Student: The target is an IraD/Gp25-like domain-containing protein from Cellvibrionaceae, possibly a single domain of it: MQGMNAETGKALNGIEHLKQSIHDILSTPVGTRVMRRSYGSRLMYLLDQPMNAYLIATIQAAVVEALDHYESRIKLNRVVVDNTADGRVDLTIEGFYVPDRRVIRLENITIRPG

The starting antibody Fv, numbered sequentially along each chain, is: VH: QVQLVQSGAEVKKPGASVKVSCKASGYTFSAHSISWVRQAPGQGLEWMGVIFPGGTTFYAQKLQGRVTMTTDTSTSTAYMELRSLRSDDTAVYYCARFVGGEFDVWGQGTTVTVSS VL: DIQMTQSPSSLSASVGDRVTITCRASEDVGILLSWYQQKPGKAPKLLIYAADELETGVPSRFSGSGSGTDFTLTISSLQPEDFATYYCQQGYNKPTFGQGTKLEIK

Tutor: All structures and outcomes here come from computational prediction, and none is measured.

Student: The first trial is heavy F58M, in CDR-H2. What does the substitution do?

Tutor: Heavy Phe58 rests against Ala53, Tyr54 and Ala57 on a target helix. With methionine, the design is predicted to bind much more weakly, and no reliable pose emerges. A flexible chain is probably a poor replacement for a flat ring on this patch.

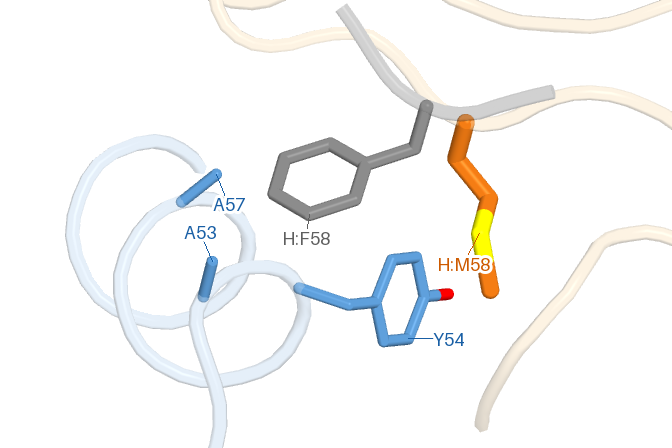
Heavy F58M beside target Ala53, Tyr54 and Ala57, with the old side chain gray, the new one orange and the target's residues blue. Only one of the repeated predictions is pictured each time, with dashes for its possible hydrogen bonds; only those that persist from model to model count as bonds in the text.

Student: What about heavy F52Y, in the same loop?

Tutor: Heavy Phe52 lies along target Tyr54, Ala57, Thr58 and Ala61. The variant ranks about level, so the starting design remains the parent. Tyrosine keeps most of the packing and forms hydrogen bonds to target Tyr54 and Thr58. Those bonds may only repay the cost of taking a hydroxyl out of water.

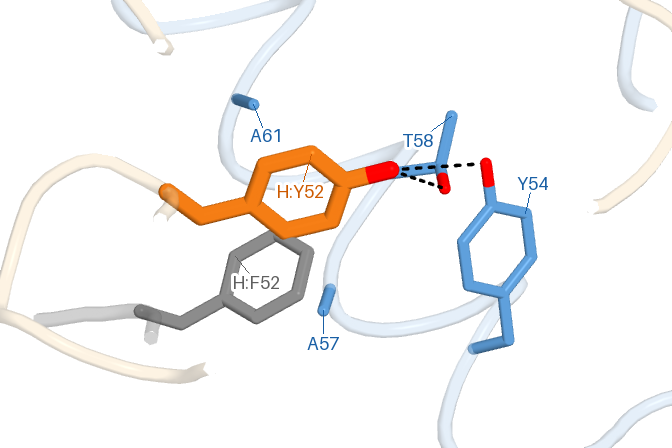
Heavy F52Y with target Tyr54, Ala57, Thr58 and Ala61.

Student: And heavy F58L?

Tutor: This again replaces the ring over target Ala53, Tyr54 and Ala57. It ranks far worse, and the complex cannot be placed with confidence. Leucine and methionine are both hydrophobic, so that property alone seems insufficient here. Shape probably matters too.

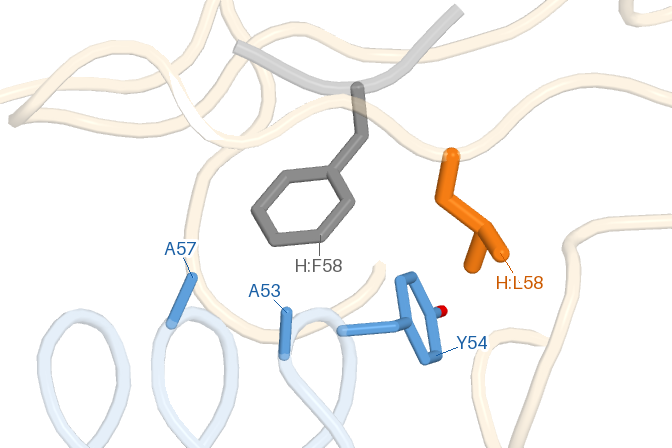
Heavy F58L with target Ala53, Tyr54 and Ala57.

Student: What happens with light D52G, in CDR-L2?

Tutor: Light Asp52 has no consistent contact with the target. The ranking is essentially unchanged, and the parent stays. Glycine makes no steady contact either, although neighboring light Glu53 gains a hydrogen bond to the backbone of target Ser38. The aspartate appears dispensable.

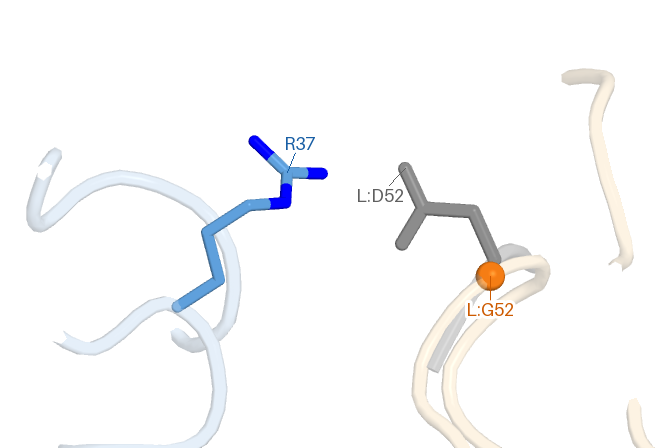
Light D52G near target Arg37.

Student: Suppose heavy G100F is combined with light P95Y.

Tutor: Heavy Gly100, in CDR-H3, just grazes target Arg42, Leu46 and Thr58, while light Pro95, in CDR-L3, brushes target Tyr54. The pair is computed to be strongly unfavorable, leaving no trustworthy pose. Either ring could crowd the interface, or losing the proline could reshape its loop. The effects cannot be separated.

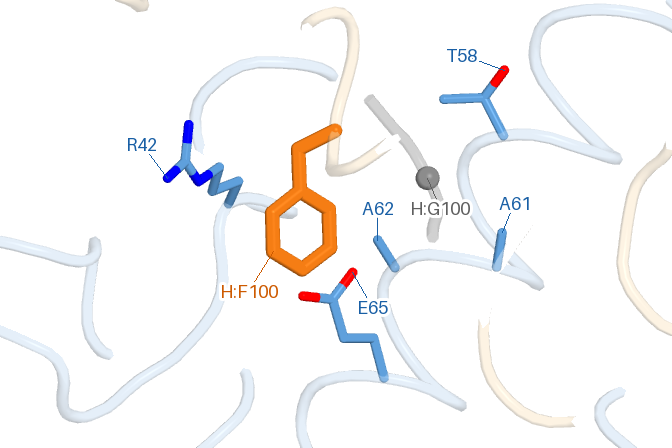
Heavy G100F with target Arg42, Thr58, Ala61, Ala62 and Glu65.

Student: How does heavy G101R fare together with light K94V?

Tutor: Heavy Gly101 makes no lasting target contact, and light Lys94 leans on target Tyr54. Predicted binding is much weaker, and the pose becomes uncertain. Arginine might bring bulk and positive charge too near target Arg42, while valine might be too short to reach Tyr54. Either or both could be responsible.

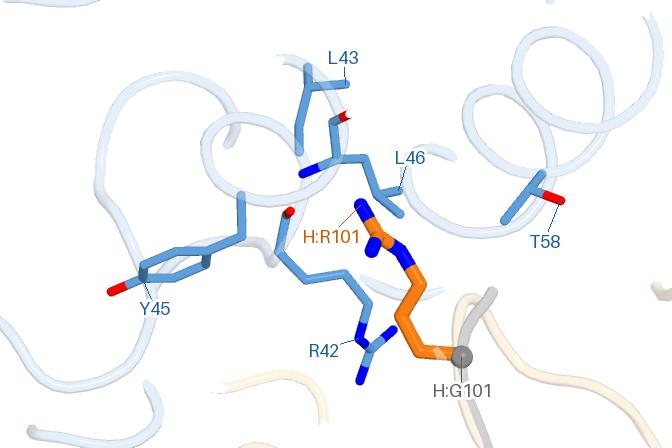
Heavy G101R laid onto the parent's pose, with target Arg42, Leu43, Tyr45, Leu46 and Thr58.

Student: What of heavy F52R with light Y92N?

Tutor: Heavy Phe52 covers the helix from target Tyr54 to Ala61. Light Tyr92 sits against Gln49 in a target loop and shares a backbone hydrogen bond with it. This variant ranks far below the parent, with no dependable binding mode. Trading both rings for polar side chains plausibly costs packing, but neither substitution can be singled out.

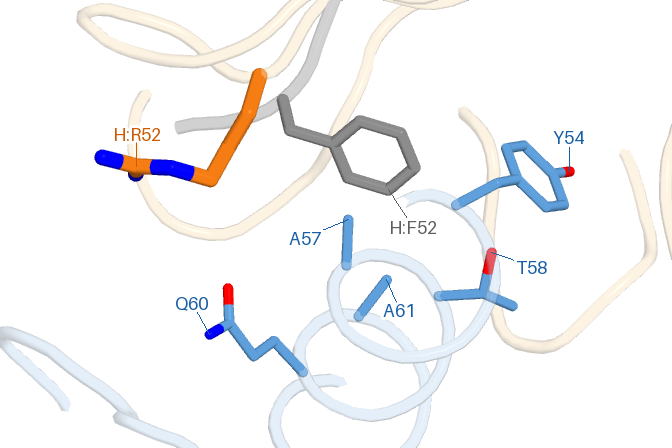
Heavy F52R superimposed on the parent's pose, with target Tyr54, Ala57, Thr58, Gln60 and Ala61.

Student: And light E53Y with light Y92W?

Tutor: Light Glu53 forms a salt bridge with target Arg37, and light Tyr92 holds target Gln49. Together the substitutions are computed to be neutral, so the parent is retained. Light Tyr53 gives up the salt bridge and touches target Gly31. Light Trp92 preserves the Gln49 contacts and reaches target Asp48, while heavy Glu102 gains packing against target Arg42. Gains and losses may cancel, or each may be small.

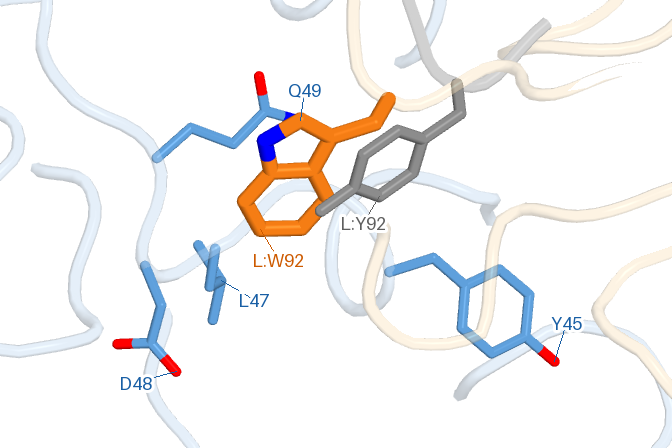
Light Y92W with target Tyr45, Leu47, Asp48 and Gln49.

Student: What does heavy F98Y do, in CDR-H3?

Tutor: Heavy Phe98 touches target Thr58. The tyrosine variant is predicted to bind more tightly and becomes the parent. In place of the Thr58 contact, it forms a hydrogen bond to target Tyr54. The likely benefit is a hydroxyl that finds a polar partner while the ring is preserved.

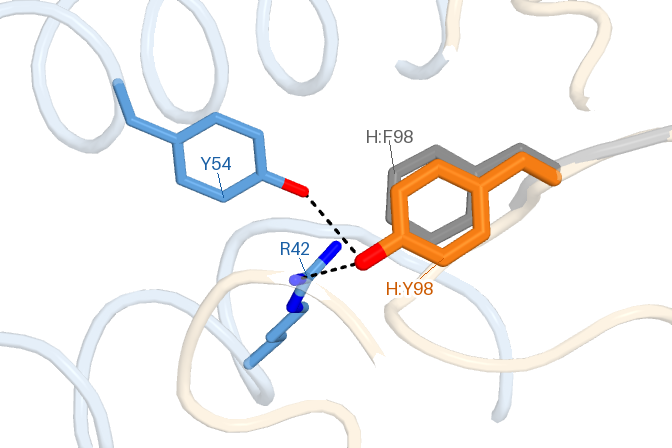
Heavy F98Y with target Arg42 and Tyr54, the old binder laid onto the new pose.

Student: With heavy Tyr98 carried forward, how about heavy E102Q?

Tutor: Heavy Glu102 formed a salt bridge with target Arg42 in the starting design, but has no steady contact in this parent. The substitution is computed to be highly unfavorable, and no convincing pose remains. The parent's contacts do not explain this. Since glutamine is similar in size but neutral, the negative charge may matter near the target's arginines.

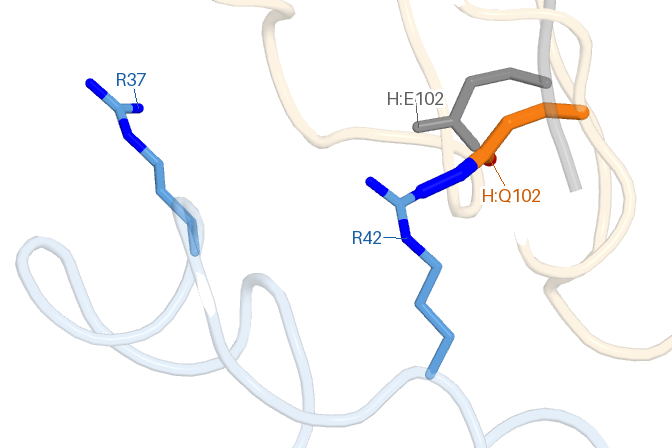
Heavy E102Q with target Arg37 and Arg42.

Student: Now take heavy G100I with light E55Y.

Tutor: In this parent, heavy Gly100 only skims target Arg42 and Glu65, and light Glu55, in CDR-L2, has a salt bridge to target Arg37. The pair ranks better, and both substitutions pass into the new parent.

Heavy Ile100 nestles against target Arg42, Thr58, Ala61, Ala62 and Glu65, with backbone hydrogen bonds to Arg42 and Glu65. Light Tyr55 makes no steady contact, and heavy Tyr98 loses its bond to target Tyr54. Isoleucine may fill space that glycine leaves empty, but neither substitution is tested alone, so the credit belongs to the pair.

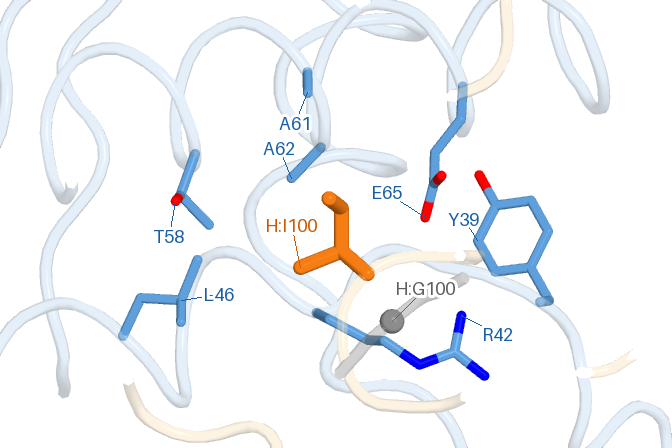
Heavy G100I with target Tyr39, Arg42, Leu46, Thr58, Ala61, Ala62 and Glu65.

Student: What about heavy V99A, next door?

Tutor: Heavy Val99 now makes only glancing contact with target Arg42 and Glu65. Predicted binding hardly moves, and the parent keeps valine. Alanine forms a backbone hydrogen bond to target Arg42. Such a bond needs no particular side chain, which may explain the tolerance.

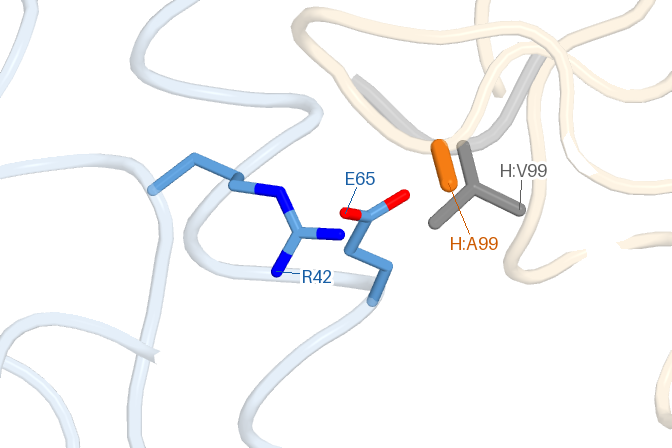
Heavy V99A with target Arg42 and Glu65.

Student: And light K94G?

Tutor: Light Lys94 lies against target Tyr54. The design is predicted to bind more weakly, and glycine scarcely reaches that ring. Lysine's long hydrocarbon stretch probably supplies useful packing, although glycine could also loosen the loop.

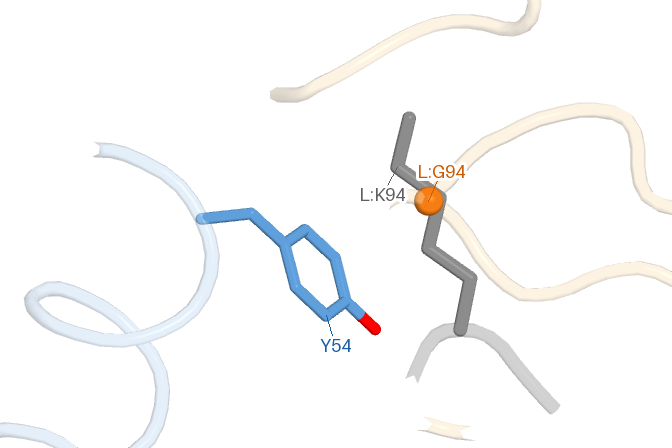
Light K94G with target Tyr54.

Student: How does heavy F58Y compare with the parent?

Tutor: Heavy Phe58 still covers target Ala53, Tyr54 and Ala57. The two designs rank about equally, so phenylalanine stays. Tyrosine retains those contacts and adds a hydrogen bond to the backbone of target Ala53, while light Asn93 comes against target Tyr54. This suggests that the ring does the work and the hydroxyl adds little.

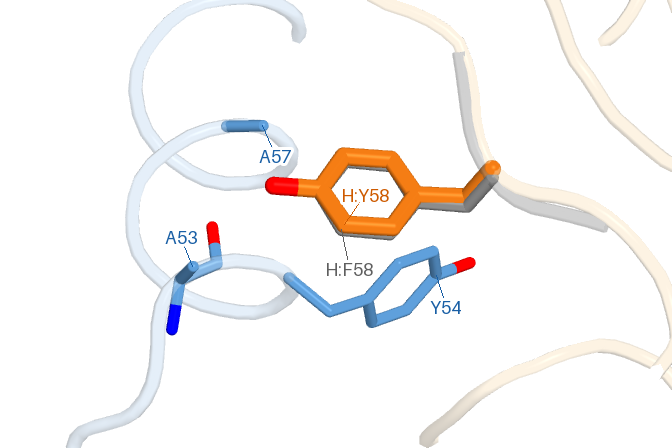
Heavy F58Y with target Ala53, Tyr54 and Ala57.

Student: What if heavy F58W comes with heavy G101Q?

Tutor: Heavy Phe58 has that same patch, and heavy Gly101 has no stable contact. The combination ranks much worse. Tryptophan meets target Ala53 and Tyr54 but loses Ala57, and glutamine only brushes target Arg42, Tyr45 and Leu46. The larger ring may fit poorly, or CDR-H3 may need glycine's compactness and flexibility at 101. Both variants replacing that glycine fare badly, but each carries another substitution.

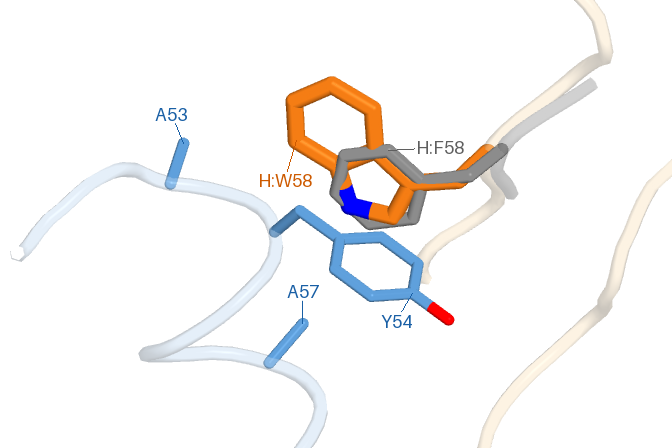
Heavy F58W with target Ala53, Tyr54 and Ala57.

Student: What does heavy T28M do, in CDR-H1?

Tutor: Heavy Thr28 touches target Asp68. The substitution is computed to make little difference and is not kept. Methionine touches the same residue, and a longer hydrophobic chain probably has little to gain beside a carboxylate.

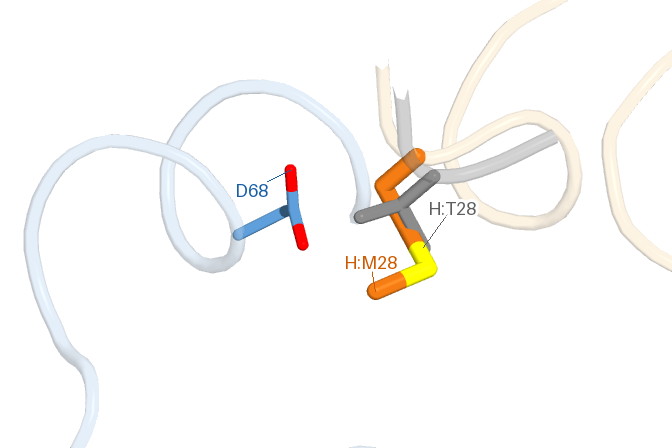
Heavy T28M with target Asp68.

Student: And heavy F58M on the present parent?

Tutor: Once more it removes the ring over target Ala53, Tyr54 and Ala57. It is computed to be unfavorable, though by a smaller margin than on the starting design. Methionine keeps target Ala53 and Tyr54 but misses Ala57. Heavy Phe52 loses its packing against target Tyr54 and Thr58, and light Lys94 also loses Tyr54. Heavy Tyr98 gains hydrogen bonds to both target residues and packs against Tyr54, evidently without making up the loss. The ring at heavy 58 may therefore help seat its neighbors.

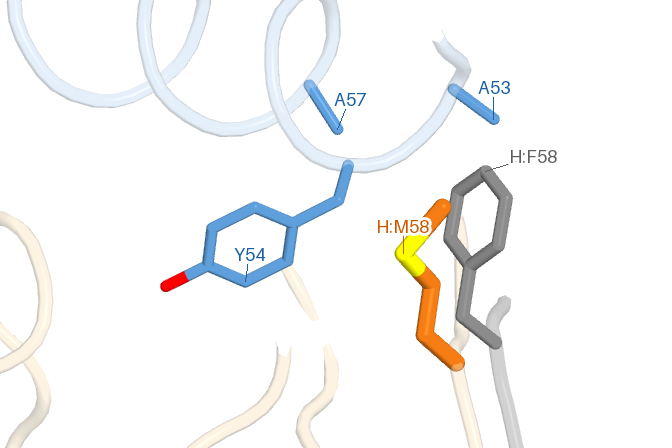
Heavy F58M with target Ala53, Tyr54 and Ala57.

Student: Which design comes out best overall?

Tutor: The one carrying heavy F98Y, heavy G100I and light E55Y. It ranks far better than the start, and its predicted interface is moderately confident. Its sequence is: VH: QVQLVQSGAEVKKPGASVKVSCKASGYTFSAHSISWVRQAPGQGLEWMGVIFPGGTTFYAQKLQGRVTMTTDTSTSTAYMELRSLRSDDTAVYYCARYVIGEFDVWGQGTTVTVSS VL: DIQMTQSPSSLSASVGDRVTITCRASEDVGILLSWYQQKPGKAPKLLIYAADELYTGVPSRFSGSGSGTDFTLTISSLQPEDFATYYCQQGYNKPTFGQGTKLEIK

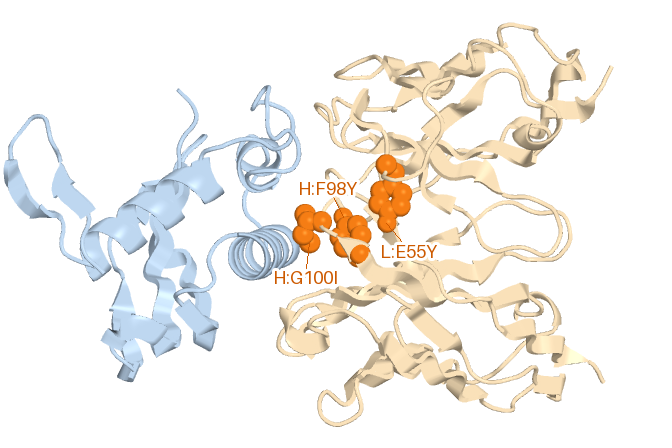
The whole final complex, with the target pale blue, the binder pale orange and side chains that differ from the start as orange spheres.

Student: So what does this target want from a binder?

Tutor: The predictions favor hydrophobic coverage of the helical face from target Ala53 to Glu65. Phenylalanine or tyrosine suits heavy 52 and 58, and light Lys94 helps cover target Tyr54. Isoleucine at heavy 100 fits between that face and target Arg42, though its gain is shared with light Tyr55. Tyrosine is preferred to phenylalanine at heavy 98, even though its hydrogen bond does not persist.

Around this core, the best model pairs heavy Glu102 with target Arg42 and light Glu53 with target Arg37, the latter apparently less critical. Light Ile31 and Leu32 meet target Tyr45, and an aromatic residue at light 92 lies against target Gln49. Heavy 28, heavy 99 and light 52 tolerate the substitutions tried.

The predictions argue against methionine or leucine at heavy 58, glutamine at heavy 102 and glycine at light 94. On evidence from paired substitutions only, they also discourage enlarging heavy Gly101, placing rings at both heavy 100 and light 95, or replacing the rings at heavy 52 and light 92 with arginine and asparagine.